# Side-chain chemistry at a minibinder interface with a PadR regulator

The site on this PadR family transcriptional regulator from Eubacteriales poses a mixed chemical problem. Tyrosine rings and aliphatic side chains lie among lysines, asparagines and glutamate, so a binder must cover nonpolar surface while leaving polar groups with partners or access to water.

Target sequence: MTINYTILGLLESGDRSGYDLKKVMQELDFLPWSGNNNQIYKALVFLLEEGLVENRTAHRDDGPSKKIYSITQLGKETLHSWAKETQPQLPEYKKLFLAQLAFAESEAVELLETYEILLKEQLAYHEEKLKRQFGFPKRNERESYIWQMLYQNLLDSYQCELTWADKMKEGLVKFHEDKSDK

Starting minibinder, 71 residues: RRRDDDDDDDEELDRLFNRADDRFFRALYRERRRRDDDDDDDDSSPETEEEYFEALDDALDDFLDRRKKRR

Here is the predicted structure of the unmutated complex.
Amino acid sequence: MTINYTILGLLESGDRSGYDLKKVMQELDFLPWSGNNNQIYKALVFLLEEGLVENRTAHRDDGPSKKIYSITQLGKETLHSWAKETQPQLPEYKKLFLAQLAFAESEAVELLETYEILLKEQLAYHEEKLKRQFGFPKRNERESYIWQMLYQNLLDSYQCELTWADKMKEGLVKFHEDKSDK
Amino acid sequence: RRRDDDDDDDEELDRLFNRADDRFFRALYRERRRRDDDDDDDDSSPETEEEYFEALDDALDDFLDRRKKRR
């Protein structure tokens, strides 16, 4: 459901093939998209049936034809009503790793060190993707800034996790020293 | 219009997309493992992915055409 509005918004910024949609969406790692192309195409079926998008066949002299998807006027109205009227939702803080840590006992520091390595890898990966900004809607400077800041939220979230992990590790050292010989 | 016919169409769409999707995820998985190597990105060429998406476009058309003909 949530990717339907993302697809509408991407199509408002320009007509796209299903492959072009996939290429843009894979760069938007803050989206709740599984990476499953079937999810994109189920959304396209729904949007076509509801009259929110339409498609046409792009003709080619040599090779297979491809479909180009376009947002309709009803699609634009639906997208903008949703964006204006829907209340923001708080993020979820339901991570299995927190339960793992709660029961890790002497292994907690090693788990946190592993977590920090993973976070640093993700930070480096996503910083490079933000520099590329491949496929981000950028019809004007305001739109470009907004999409950059949406991606920055993901980066800031990873940094926040890293800061927290350092704090927890540092605190656990104190208890390790106290537990020695008992 | 019968409810059984609608259920069969939904299952057919799922089968069509899931089969093509399995092939795509296998190729994507191999491509992600190769990102640690400098020279292997071209083995999962954009042409192969474009052909996959053209098959998805065809499956989408076939599905929608079948729903129209049932009315």

All structures and outcomes here are computed, and each verdict reflects a predicted interface rather than a measured affinity. Every round modifies the current lead, initially the starting design.

## Round 1

With P46I/L60Y/D61Q/L64I, predicted binding is far weaker. In the current lead's second helix, Leu60 rests against target Tyr41, Leu44, Val45 and Leu48, while Asp61 pairs with target Lys67 and Leu64 meets target Leu48 and Glu49. The variant cannot be placed reliably. A bulky tyrosine may crowd the nonpolar patch, but its effect is inseparable from the other edits.

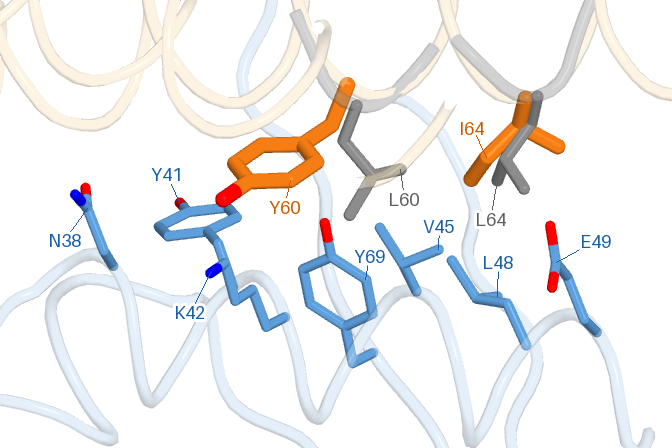
L60Y/L64I near target Tyr41, Val45, Leu48 and Glu49, with old side chains gray, new ones orange and target residues blue. Throughout, dashed lines are the polar contacts of just the one model drawn; some don't hold up in repeat predictions, and the text doesn't count them.

## Round 2

D57W alone lowers predicted affinity sharply. Binder Asp57, in the second helix, hydrogen-bonds to target Tyr41 and Tyr69 and to the backbone of target Lys67. With tryptophan, no convincing complex emerges. The likely reason is that a compact carboxylate can accept hydrogen bonds from several directions, which a large indole cannot do.

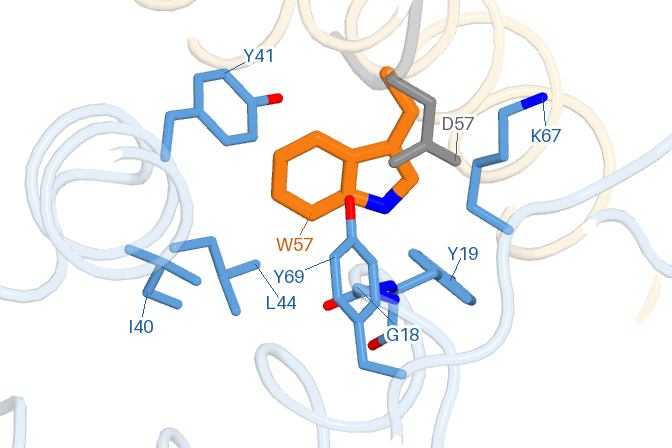
D57W beside target Tyr41, Lys67 and Tyr69.

## Round 3

F17L is predicted to be helpful, and the variant becomes the current lead. Phe17, in the binder's first helix, lies against target Asn38, Tyr41 and Lys42, whereas leucine keeps only Asn38 and Tyr41. The contacts alone do not explain the gain, although a smaller hydrophobic side chain may let the helices settle together more comfortably.

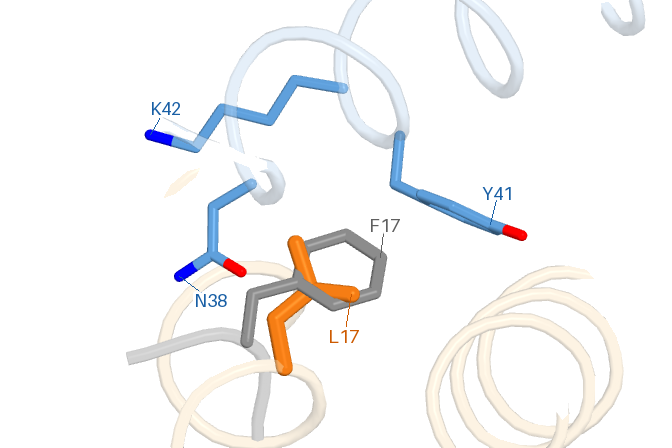
F17L against target Asn38, Tyr41 and Lys42.

## Round 4

D14A/E50R/L60D greatly reduces predicted binding. Alanine cannot keep the salt bridge from binder Asp14 to target Lys42, and aspartate puts a charge where binder Leu60 covers the nonpolar patch. Binder Glu50 has no steady partner to lose. The variant has no dependable pose, so the cost of burying a carboxylate is a plausible explanation only.

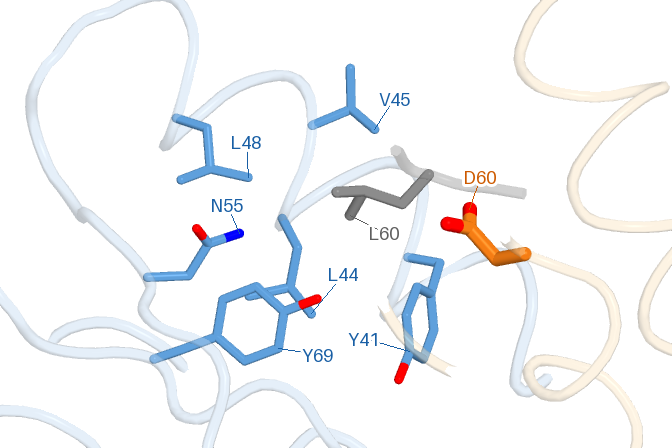
L60D, overlaid on the earlier design's pose, among target Tyr41, Leu44, Val45 and Leu48.

## Round 5

Predicted affinity is higher with D10E/D14N/T48I/R67K, and all four edits are carried forward. Binder Asn14 hydrogen-bonds to target Lys42 in place of the former salt bridge, and binder Leu17 gains contact with that lysine. Binder Lys67 preserves the salt bridge to target Glu49 and also lies against it. Binder positions 10 and 48 make no steady contact before or after. Closer packing may account for the gain, but no single edit can be credited.

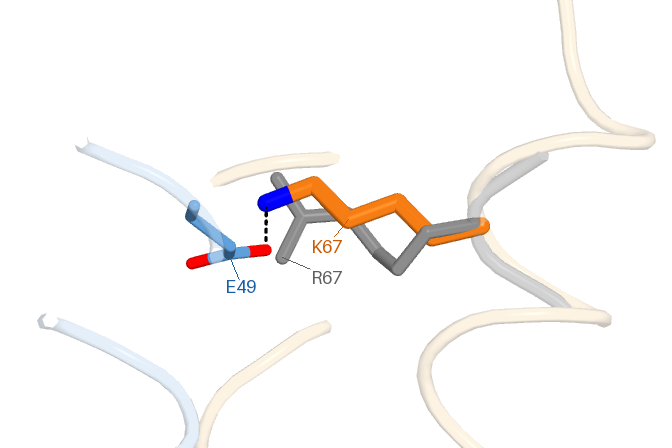
R67K next to target Glu49.

## Round 6

L13I/D57E/L60A/L64F is predicted to be very harmful. No reliable binding arrangement remains. Glutamate retains the charge of binder Asp57, but its extra methylene could push the carboxylate out of register with target Tyr41 and Tyr69. Alanine removes most of binder Leu60's nonpolar bulk, and the other edits reshape side chains facing target Val45 and Leu48. Any of these could contribute.

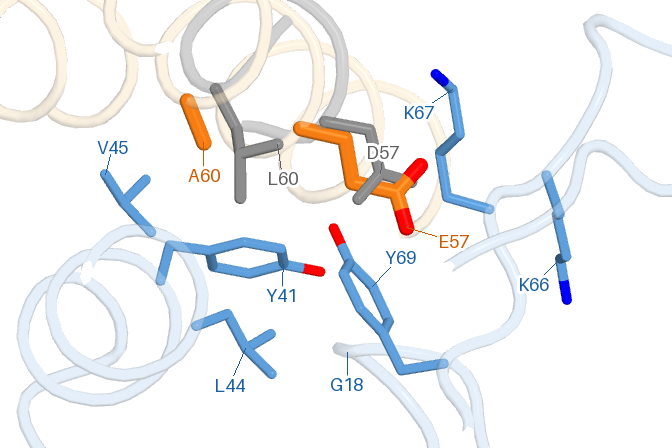
D57E/L60A with target Tyr41, Leu44, Val45, Lys67 and Tyr69.

## Round 7

After L13I/N18A/E54L/K67Q, predicted binding is weaker. Binder Leu13 sits against target Lys42 and Val45, but isoleucine only grazes Val45. Binder Gln67 gives up the salt bridge to target Glu49, and Ala18 loses a faint contact with target Asn38. These losses appear to outweigh the gains: binder Leu54 reaches target Lys66 as well as Pro64, and binder Glu10 pairs with target Lys42.

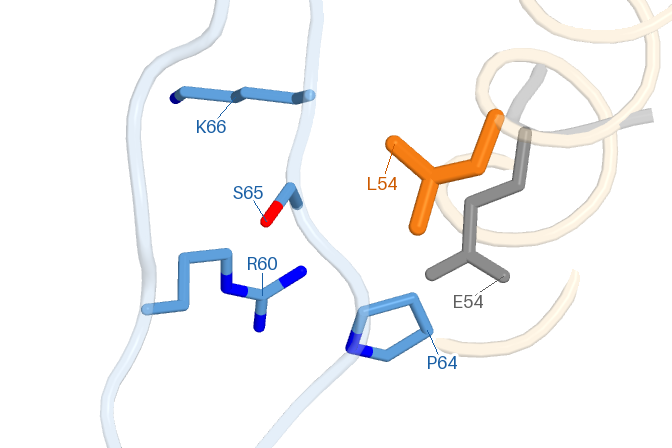
E54L alongside target Arg60, Pro64, Ser65 and Lys66.

## Round 8

L13I/F53K/L56Y/K67Y leaves predicted affinity far lower. In the current lead's second helix, Phe53 spreads across target Gly18, Tyr19, Lys22, Asn37 and Tyr41, and Leu56 also leans on target Tyr41. Lysine replaces the broad ring with a positive charge that target Lys22 may repel, while binder Tyr67 cannot form a salt bridge. The variant's placement is too uncertain to confirm either explanation.

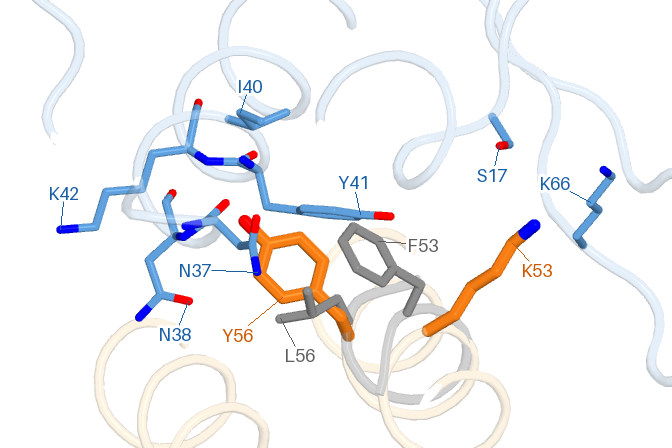
F53K/L56Y, superimposed on the earlier design's pose, near target Asn37, Asn38 and Tyr41.

## Round 9

Predicted binding is much reduced by F53L/L56E/K67F. Binder position 53 stays hydrophobic but loses its flat aromatic face, Glu56 brings charge to a position facing target Tyr41, and Phe67 offers no charge to target Glu49. No trustworthy pose results. Poorer packing around the tyrosine is a reasonable inference, though the edits are not separated.

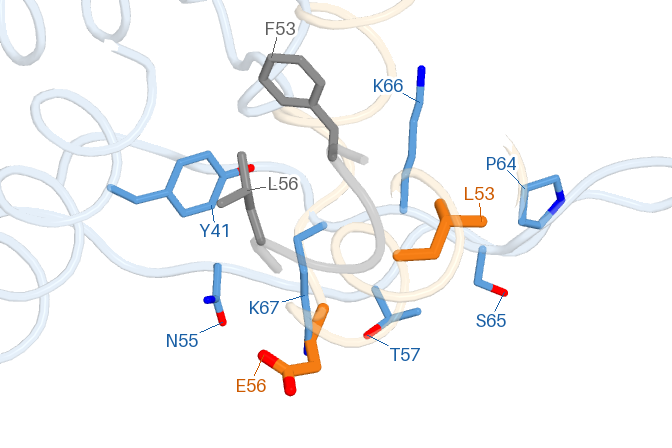
F53L/L56E, laid onto the earlier design's pose, with target Tyr41, Pro64, Lys66 and Lys67.

## Round 10

N18D/L56M/L60T/D61G makes predicted binding far weaker. Here the modelled complex shows what is lost. Binder Thr60 still touches target Tyr41 and Val45 but no longer reaches Leu44, Leu48 or Tyr69, and binder Gly61 drops the salt bridge to target Lys67. Threonine and glycine may also destabilize the helix. A new hydrogen bond from binder Asp18 to target Asn38, and the wider reach of Met56 to target Asn37 and Asn38, do not compensate.

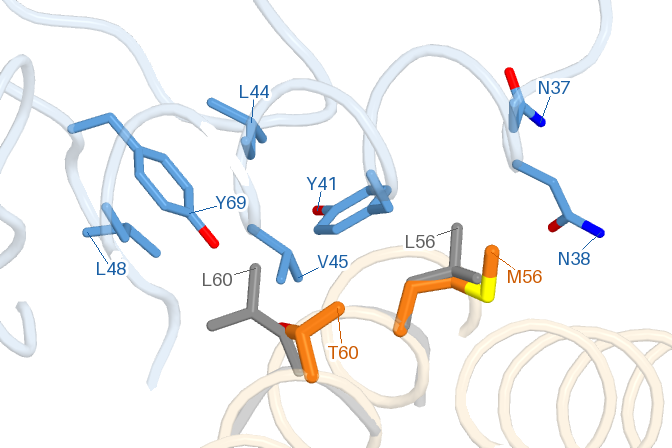
L60T/L56M facing target Asn37, Tyr41, Leu44, Val45 and Leu48.

## Round 11

With E50L/L56N/D57N/L64Y, predicted affinity falls steeply. The variant finds no well-defined position on the target. Asparagine is close to binder Asp57 in size but exchanges an acceptor oxygen for a donor group, which may disrupt bonding to target Tyr41, Tyr69 and the Lys67 backbone. Turning binder Leu56 polar could matter as well.

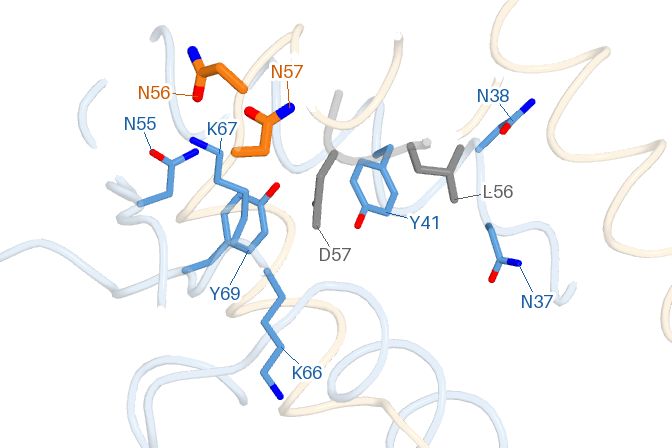
D57N/L56N, placed on the earlier design's pose, beside target Tyr41, Lys67 and Tyr69.

## Round 12

The combination F53I/E54D/L56A is predicted to be severely harmful. Each edit shrinks a binder side chain: Phe53 and Leu56 both contact target Tyr41, and Glu54 meets target Pro64. No credible complex is obtained. Since isoleucine and alanine are still nonpolar, the result suggests that size and shape matter here in addition to hydrophobicity.

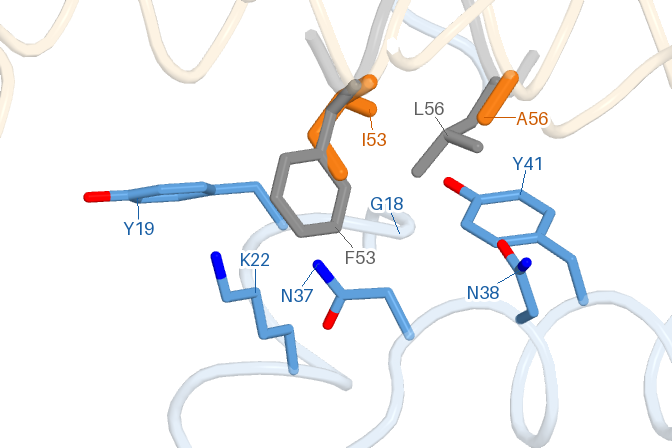
F53I/L56A near target Tyr19, Lys22, Asn37 and Tyr41.

## Round 13

L17Q/E50M/L60E/F63L gives much weaker predicted binding. Binder Leu17 and Leu60, both neighbours of target Tyr41, become polar and charged respectively, and binder Phe63 loses the ring that covers target Val45. The new contacts cannot be assigned with confidence. As in round 4, a carboxylate probably suits the nonpolar patch poorly.

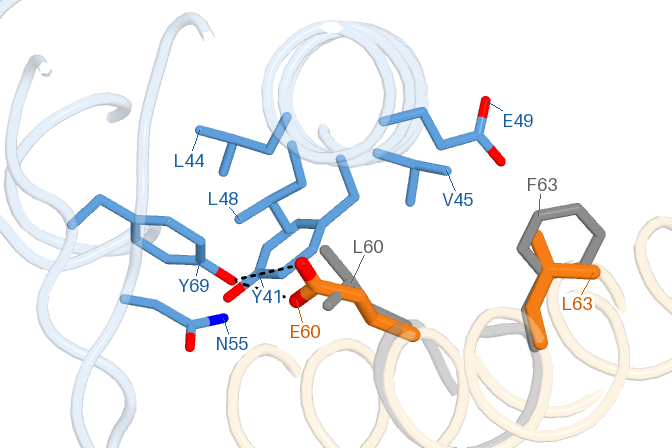
L60E/F63L opposite target Tyr41, Leu44, Val45 and Leu48.

## Round 14

D21N/E54S/D61E improves predicted binding and yields the new current lead. Binder Ser54 keeps contact with target Pro64 and adds a hydrogen bond to the backbone of Ser65 in the same loop. Binder Glu61 trades the salt bridge with target Lys67 for packing against it and a hydrogen bond to target Asn55. Binder Asn21 bonds to target Asn38 as aspartate does, and binder Tyr52 gains a hydrogen bond to target Asn37. The richer polar network plausibly explains the shared gain.

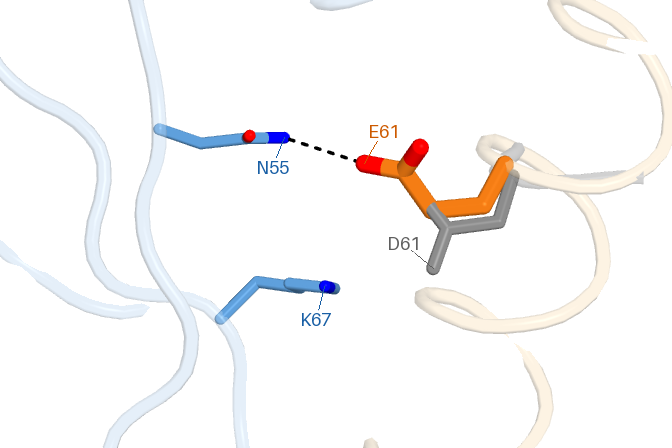
D61E with target Asn55 and Lys67.

## Round 15

Predicted affinity is lower with N14S/Y52Q/S54M/L64Y. Binder Met54 lies along target Pro64, Ser65 and Lys66 but lacks serine's backbone hydrogen bond. Binder Gln52 merely brushes target Asn37, and Tyr64 loses target Leu48, while Ser14 still bonds to target Lys42. Elsewhere, binder Glu49 swaps its hydrogen bond to target Tyr19 for packing and gains a salt bridge to target Lys22. The added contacts apparently do not repay those lost.

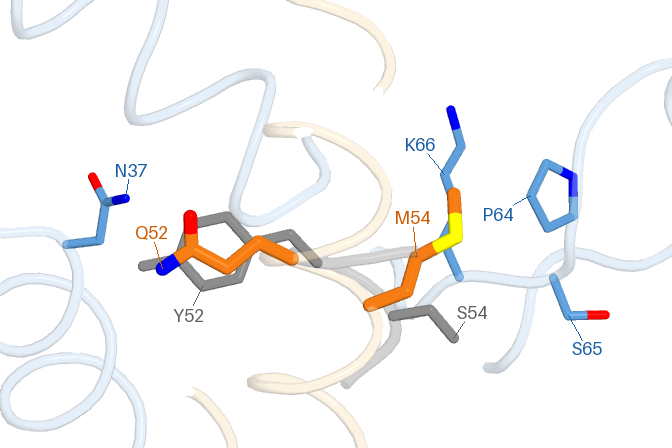
S54M/Y52Q near target Asn37, Pro64, Ser65 and Lys66.

## What the predictions favor

The best design comes from round 14 and carries D10E/D14N/F17L/D21N/T48I/E54S/D61E/R67K. Its interface is confidently modelled, and its predicted binding is far stronger than the starting design's.

Final sequence: RRRDDDDDDEEELNRLLNRANDRFFRALYRERRRRDDDDDDDDSSPEIEEEYFSALDDALEDFLDRKKKRR

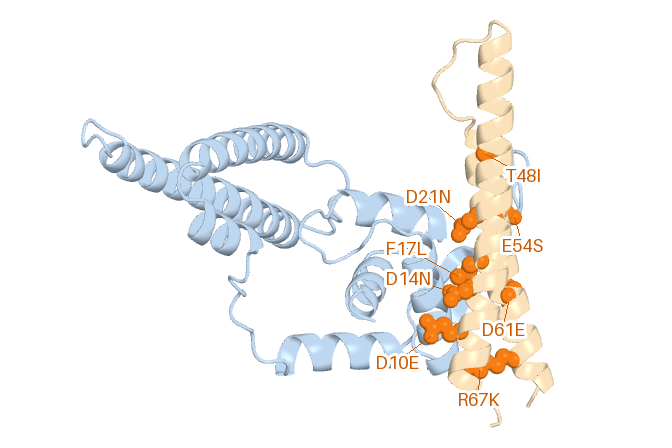
The whole final complex, with the target pale blue, the binder pale orange and side chains that differ from the start as orange spheres.

The predictions favor a closely fitted core around target Tyr41. The binder's second helix supplies aromatic Phe53, aliphatic Leu56 and Leu60, and the short carboxylate of Asp57, while its first helix does better with leucine than phenylalanine at position 17. Only positions 17 and 57 are tested alone, so the other preferences are inferred from combined edits.

Around this core, the favored binder keeps Leu13, Phe63 and Leu64 over target Val45 and Leu48, and matches the rim with polar groups: Asn14 for target Lys42, Tyr52 for target Asn37, Ser54 for the target Ser65 backbone, Glu61 for target Asn55, and a positive charge at position 67 for target Glu49. The predictions argue against replacing binder Asp57, against shrinking or adding polarity to binder positions 53, 56 and 60, and against giving up the rim's polar partnerships merely for extra bulk.